# Shaping a minibinder against CasB

How can a small protein cover a greasy patch while satisfying the charges around it? At this site, methionine, tryptophan, proline and isoleucine lie beside glutamates and an arginine. The target is CasB, a CRISPR Cascade complex protein from Thermodesulfobacteriota, and the binder has 66 residues arranged around three helices.

Target sequence: MSALMEFLLRNADNKRVMATLRCGLVESTEMRAWPLLAHLDGIGSSQRARAVRTVAGLFALHPRDCSSGNMGTVCRQLCGSDETPWASGLGADDSPGPMGRRFLYLLNADREEICGRVCRLVRYAGSRDIPVNYTALEKDLSEWPRAREAWAAAFWAPVADETAENGGEAS

Starting binder: MDDDDDDNSENDPALEQLIDLIEDGLLTDAQIREVMRRARRAARRGGISRELARRFEAAARRRLRH

This is the structural model for those sequences.
Amino acid sequence: MSALMEFLLRNADNKRVMATLRCGLVESTEMRAWPLLAHLDGIGSSQRARAVRTVAGLFALHPRDCSSGNMGTVCRQLCGSDETPWASGLGADDSPGPMGRRFLYLLNADREEICGRVCRLVRYAGSRDIPVNYTALEKDLSEWPRAREAWAAAFWAPVADETAENGGEAS
Amino acid sequence: MDDDDDDNSENDPALEQLIDLIEDGLLTDAQIREVMRRARRAARRGGISRELARRFEAAARRRLRH
């Protein structure tokens, strides 16, 4: 667990700290979050600093942390019941579904765009109470685009066999 | 609605705290330069008061010369 995540978890019930961290998501208020994040690399305009402020602000908006998965996992959980991109050949047509299009837009982000595009999807995840692996997100945003293929694999890749969906438990 | 606006530029506790961090030597030189770059941009756009901008400049000048 990173120093940032330890700080966030210890302060999750502190309304004033959380409100201040949310200021870090908006350019006009972002300096207000800088004092709280000074010792956590959150000052300035570097990719790392933007990642730190983004994760801190998103946690303050949606404090549902989890220990596994990545943004591909989150977006997969946001798919509607009729969109199963991982089950190729079943519901696939000649175009991606609604969540697939949003996810491709996310994946196409460059280093400057990724934090903003992630914010939209995490806000949506918050409305659906879907947890986010903020530890992984901190690393992935700091090092973007290194995680792009791993995010894609999590969203599309686990089509191991169509029989697993047919013979399975609840599905 | 009360409209107790907390973002009066002259009463901005978070920006005051940032100045304090500079004055207390708790930021690295690189961090001070990043703060100053952002504060100068905000001052040009009218996003912080002239007095706060002067306090940022004084704090940075004192720390970066020592």

All structures and changes in binding here are computed, and none is measured. Each trial makes replacements in the best binder so far, the incumbent, and is compared with it. Replacements carry forward only when predicted binding improves.

## Trial 1

Q: Is D7S/E34V bad news for binding?

A: Yes, predicted binding suffers. Binder loop position 7 makes no lasting contact either way. In helix 2, Glu34 rests against target Gly44, whereas valine meets target Trp34. Elsewhere, binder Asn11 and Ala14 gain packing, but Asp12 loses its salt bridge to target Arg32, and Leu15 and Leu27 leave target Met31 and Ile43. These losses may outweigh the gains.

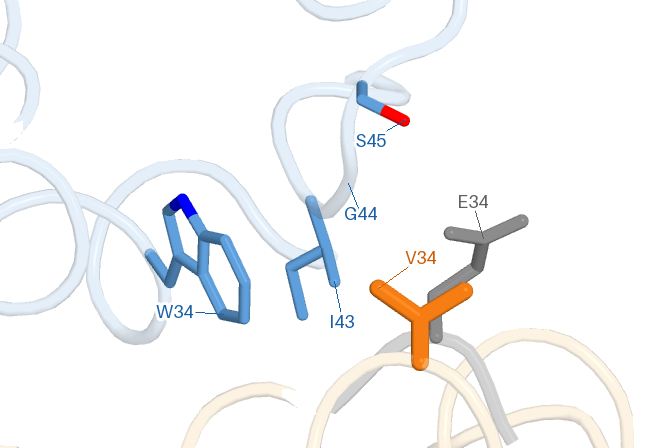
E34V near target Trp34, Ile43, Gly44 and Ser45, with the old side chain gray, the new one orange and target residues blue. Here and below, any dashes link polar atoms that lie close in one sampled model; some don't hold up in repeat predictions, and the text doesn't count them.

## Trial 2

Q: Is complex formation favoured or disfavoured by D12F/R41L?

A: Disfavoured, the prediction says. Binder Asp12, in a loop, pairs with target Arg32, and binder Arg41, in helix 2, pairs with target Glu27. Neither hydrophobic substitute finds a steady partner, so the lost salt bridges are the likely cost.

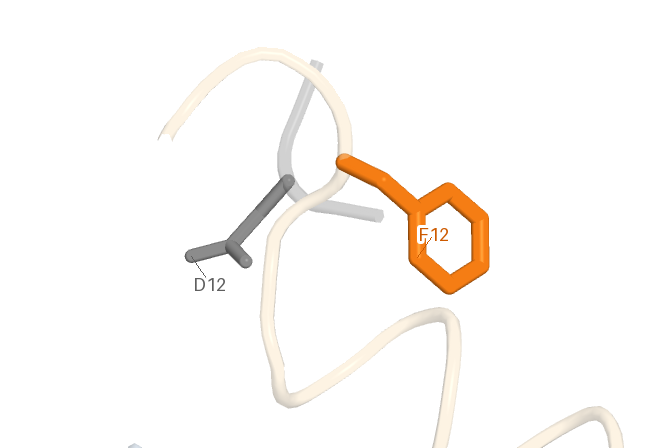
D12F, with the old binder laid onto the new pose and no target residue close enough to draw.

## Trial 3

Q: Does A14I/R45Q improve binding to the target?

A: No, predicted binding is much worse. In binder helix 1, isoleucine keeps Ala14's contact with target Arg32 and adds Pro35. In helix 2, Arg45 grazes target Glu27, and glutamine loses that touch. The contacts hardly explain so large a drop, though branching close to the helix backbone or the missing positive charge could contribute.

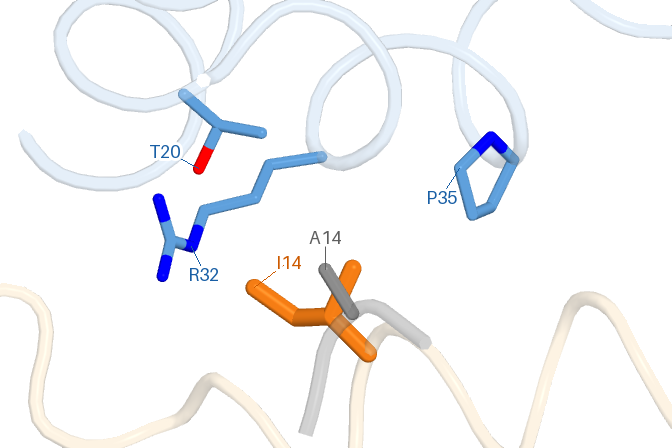
A14I beside target Thr20, Arg32 and Pro35.

## Trial 4

Q: Is E34A/F56E bad news for binding?

A: Yes, predicted binding suffers badly, and the variant cannot be placed reliably on the target. In the incumbent, Glu34 meets target Gly44, and Phe56 in helix 3 covers target Met31. Alanine shortens the first side chain, while glutamate puts a charge where a ring lay against methionine. Either could be costly.

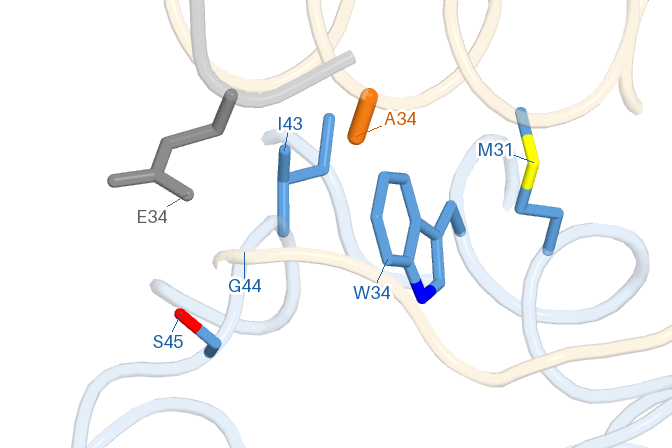
E34A, with the variant laid onto the earlier pose, near target Met31, Trp34, Ile43, Gly44 and Ser45.

## Trial 5

Q: Is complex formation favoured or disfavoured by E34D/R38Y?

A: Strongly disfavoured in the model. Aspartate at binder position 34 still meets target Gly44. One helical turn along, tyrosine keeps Arg38's packing against target Met31 and Trp34 and adds Glu30. Since packing survives, the cause may be the loss of positive charge near the target's glutamates, although the shorter acid may also matter.

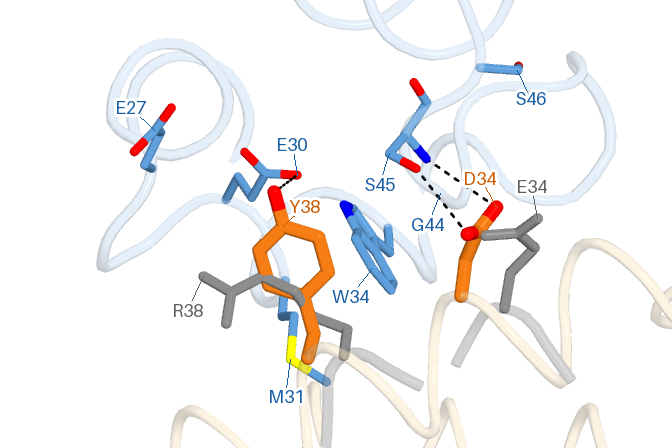
R38Y and E34D among target Glu27, Glu30, Met31, Trp34, Gly44 and Ser45.

## Trial 6

Q: Does L15I/L18D improve binding to the target?

A: No, predicted binding falls sharply, leaving no trustworthy model of the complex. In the incumbent's helix 1, Leu15 lies against target Met31, and Leu18 against target Trp34 and Pro35. Burying aspartate against those rings would strip water from its charge, making it the likelier culprit, though isoleucine's altered shape is not tested alone.

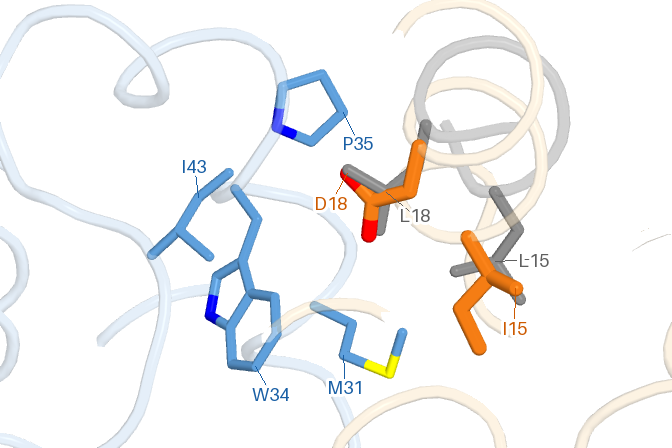
L18D and L15I, with the variant laid onto the earlier pose, near target Met31, Trp34, Pro35 and Ile43.

## Trial 7

Q: Is R38L/R41H bad news for binding?

A: Yes, the predicted loss is large. Leucine at binder position 38 keeps target Trp34 but lets go of Met31, and histidine loses Arg41's salt bridge to target Glu27. Binder Glu10 takes over from Asp12 in pairing with target Arg32, and binder Val35 gains target Ile43. These shifts apparently cannot make up for helix 2's lost reach and charge.

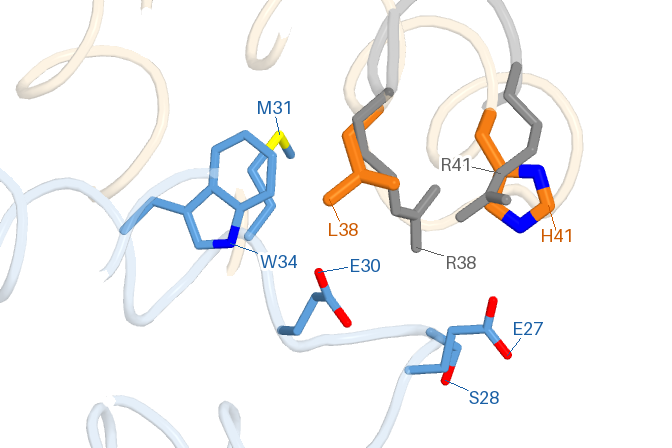
R38L and R41H facing target Glu27, Ser28, Glu30, Met31 and Trp34.

## Trial 8

Q: Is complex formation favoured or disfavoured by D12H/Q31D?

A: Heavily disfavoured by the prediction, with the binder's placement uncertain. Histidine removes the negative charge that binder Asp12 offers target Arg32. In helix 2, binder Gln31 hydrogen-bonds to the backbone of target Ala38 and leans on Ile43. Aspartate is shorter and has no amide to donate a hydrogen bond, so both replacements plausibly hurt.

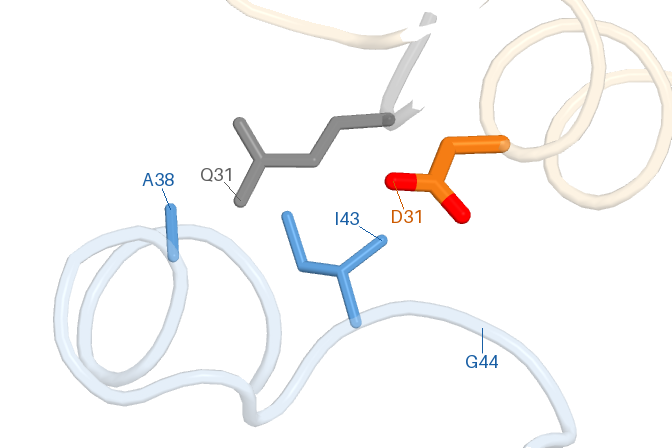
Q31D near target Ala38, Ile43 and Gly44.

## Trial 9

Q: Does L52I/R61L improve binding to the target?

A: No, it makes predicted binding worse. Both positions lie in binder helix 3, and neither holds onto the target before or after. Contacts give no explanation, so an effect on the binder's own fold or charge is only a guess.

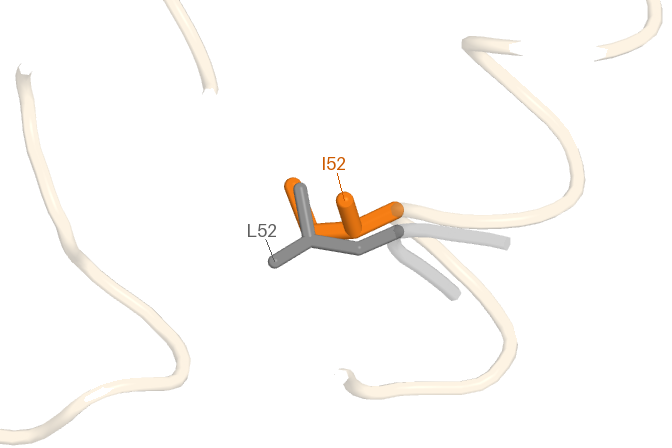
L52I, with no target residue close enough to draw.

## Trial 10

Q: Is E34I/R38I bad news for binding?

A: Yes, predicted binding drops steeply, and no dependable arrangement emerges. The incumbent's Glu34 meets target Gly44, while its Arg38 stretches across target Met31 and Trp34. Isoleucines lack their reach and charge, and also remove a possible stabilizing ion pair within binder helix 2. Added hydrophobicity seems a poor exchange here.

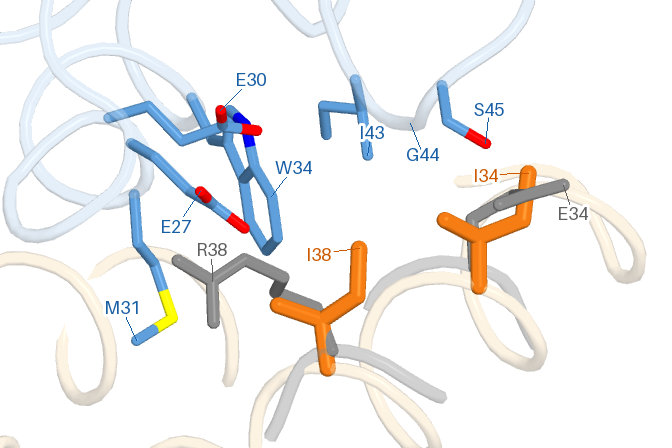
R38I and E34I near target Glu27, Glu30, Met31, Trp34, Ile43, Gly44 and Ser45.

## Trial 11

Q: Is complex formation favoured or disfavoured by A14M/R41K?

A: Favoured, the prediction says, and this variant becomes the incumbent. Binder Ala14 touches only target Arg32, but methionine also reaches Thr20, Pro35 and Leu36. Its flexible, unbranched chain may settle where isoleucine fits less well. Lysine at binder position 41 preserves the salt bridge to target Glu27. The wider packing is a plausible source of the gain, though neither replacement is isolated.

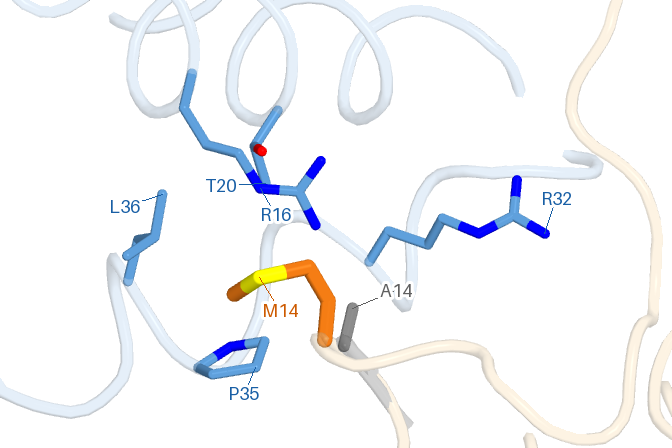
A14M among target Arg16, Thr20, Arg32, Pro35 and Leu36.

## Trial 12

Q: Does L21A/V35Y improve binding to the target?

A: No, predicted binding is far worse, and the complex cannot be modelled with confidence. In the incumbent, Leu21 in helix 1 covers target Pro35, and Val35 in helix 2 sits against target Trp34. Alanine may leave a gap at one spot while tyrosine overcrowds the other.

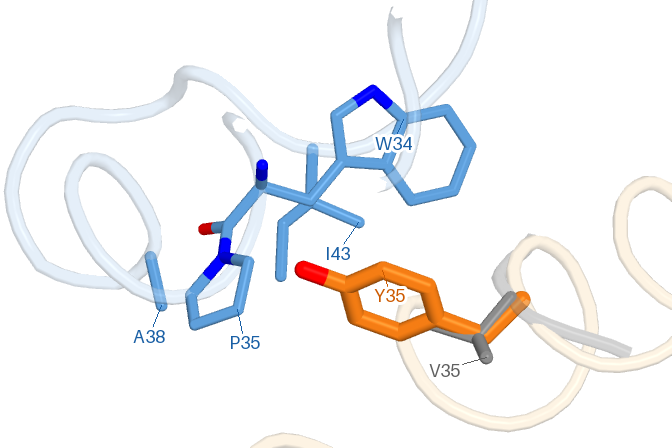
V35Y, with the variant laid onto the earlier pose, near target Trp34, Pro35, Ala38 and Ile43.

## Trial 13

Q: Is Q31E/F56K bad news for binding?

A: Yes, predicted binding suffers severely, and the binder's position is unresolved. Glutamate matches binder Gln31 in length but cannot ordinarily donate a hydrogen bond to target Ala38's backbone. Lysine replaces the binder's ring against target Met31 with a charged chain. This echoes trials 4 and 8, suggesting that both positions prefer neutral residues.

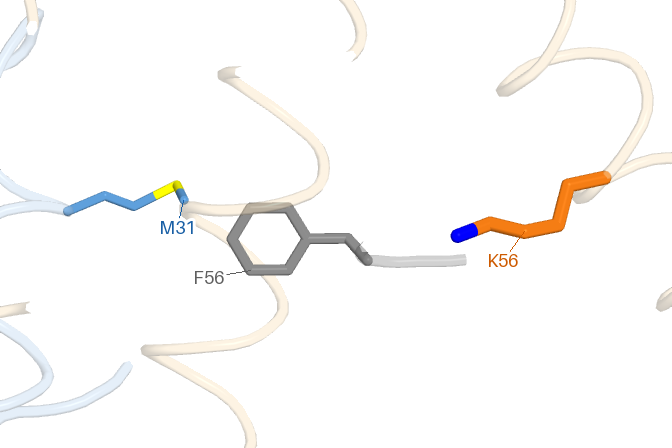
F56K, with the variant laid onto the earlier pose, beside target Met31.

## Trial 14

Q: Is complex formation favoured or disfavoured by M1N/G47Y?

A: Favoured in the model, so both replacements join the incumbent. The binder's first residue stays clear of the target either way. Gly47, in the loop after helix 2, has no side chain to offer, whereas tyrosine lies against target Glu27 and Ser28. Extending the interface onto this target loop probably helps, though a contribution from M1N is not excluded.

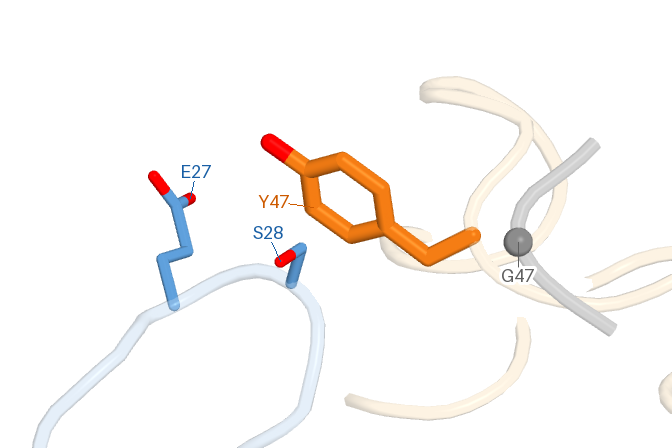
G47Y beside target Glu27 and Ser28.

## Trial 15

Q: Does V35Y/R45K improve binding to the target?

A: No, predicted binding is much worse, with no reliable placement. The incumbent's Val35 touches target Trp34, and its Arg45 now forms a salt bridge with target Glu27. Lysine keeps the charge, though with different geometry. Tyrosine also features in trial 12, so crowding at binder position 35 is the stronger suspect.

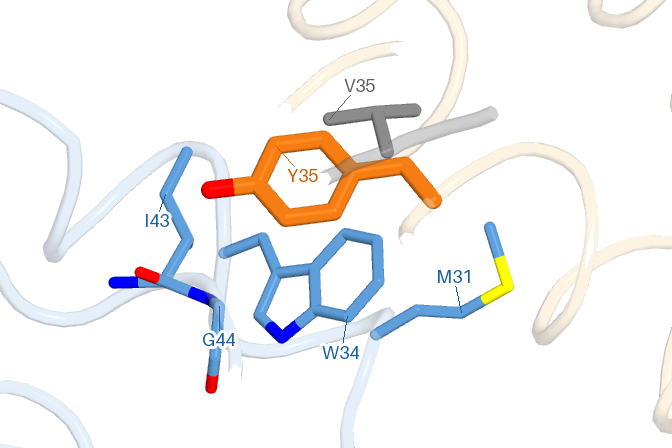
V35Y near target Met31, Trp34, Ile43 and Gly44.

## Trial 16

Q: Is N8L/M36L bad news for binding?

A: No, it is neutral news: predicted binding barely changes, and the incumbent stays. Binder positions 8, in the opening loop, and 36, in helix 2, have no persistent target contact before or after. Binder Leu15 slips off target Arg32, apparently at little cost.

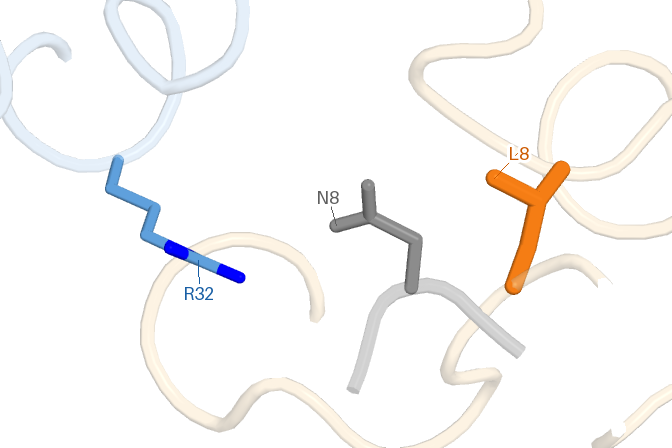
N8L near target Arg32.

## Trial 17

Q: Is complex formation favoured or disfavoured by Q17F/R38F?

A: Disfavoured, by prediction. In binder helix 1, phenylalanine meets target Pro35 just as Gln17 does. The incumbent's Arg38 now hydrogen-bonds to target Glu27's backbone and forms a salt bridge with Glu30, besides covering Met31 and Trp34. Phenylalanine packs against the same residues but can make neither polar bond, which probably explains the decline.

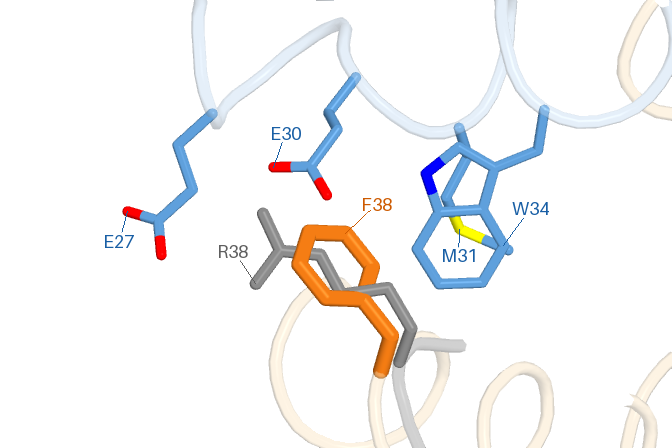
R38F beside target Glu27, Glu30, Met31 and Trp34.

## The resulting design

The best design comes from trial 14 and carries M1N/A14M/R41K/G47Y. Its predicted binding is far better than the starting binder's, and its interface is modelled with confidence.

Final binder: NDDDDDDNSENDPMLEQLIDLIEDGLLTDAQIREVMRRARKAARRGYISRELARRFEAAARRRLRH

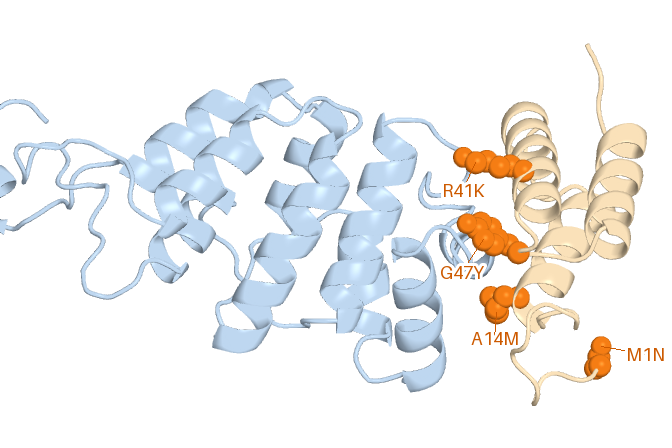
The whole final complex, with the target pale blue, the binder pale orange and side chains that differ from the start as orange spheres.

## What this target wants

The predictions favour a fitted hydrophobic centre. Binder Leu15 and Phe56 cover target Met31, binder Leu18, Leu21 and Val35 cover target Trp34 and Pro35, and binder Leu27 meets target Ile43. The design extends outward with a flexible methionine at 14, reaching target Thr20 and Leu36, and a tyrosine at 47 against the target's Glu27 and Ser28.

Around that centre, they favour matched polar groups: binder Asp12 opposite target Arg32, and binder Lys41 and Arg45 opposite target Glu27. Binder Arg38 combines packing with a salt bridge to target Glu30. A neutral amide at binder position 31 suits target Ala38's backbone, while binder Glu34 and Arg37 hydrogen-bond to target Ser45.

The predictions argue against charges at binder positions 18, 31 and 56, a bulky ring at 35, shortening Leu21 or Glu34, and trading the charged residues at 12, 38 and 41 for neutral ones. Because every trial pairs replacements, these single-position preferences remain inferences.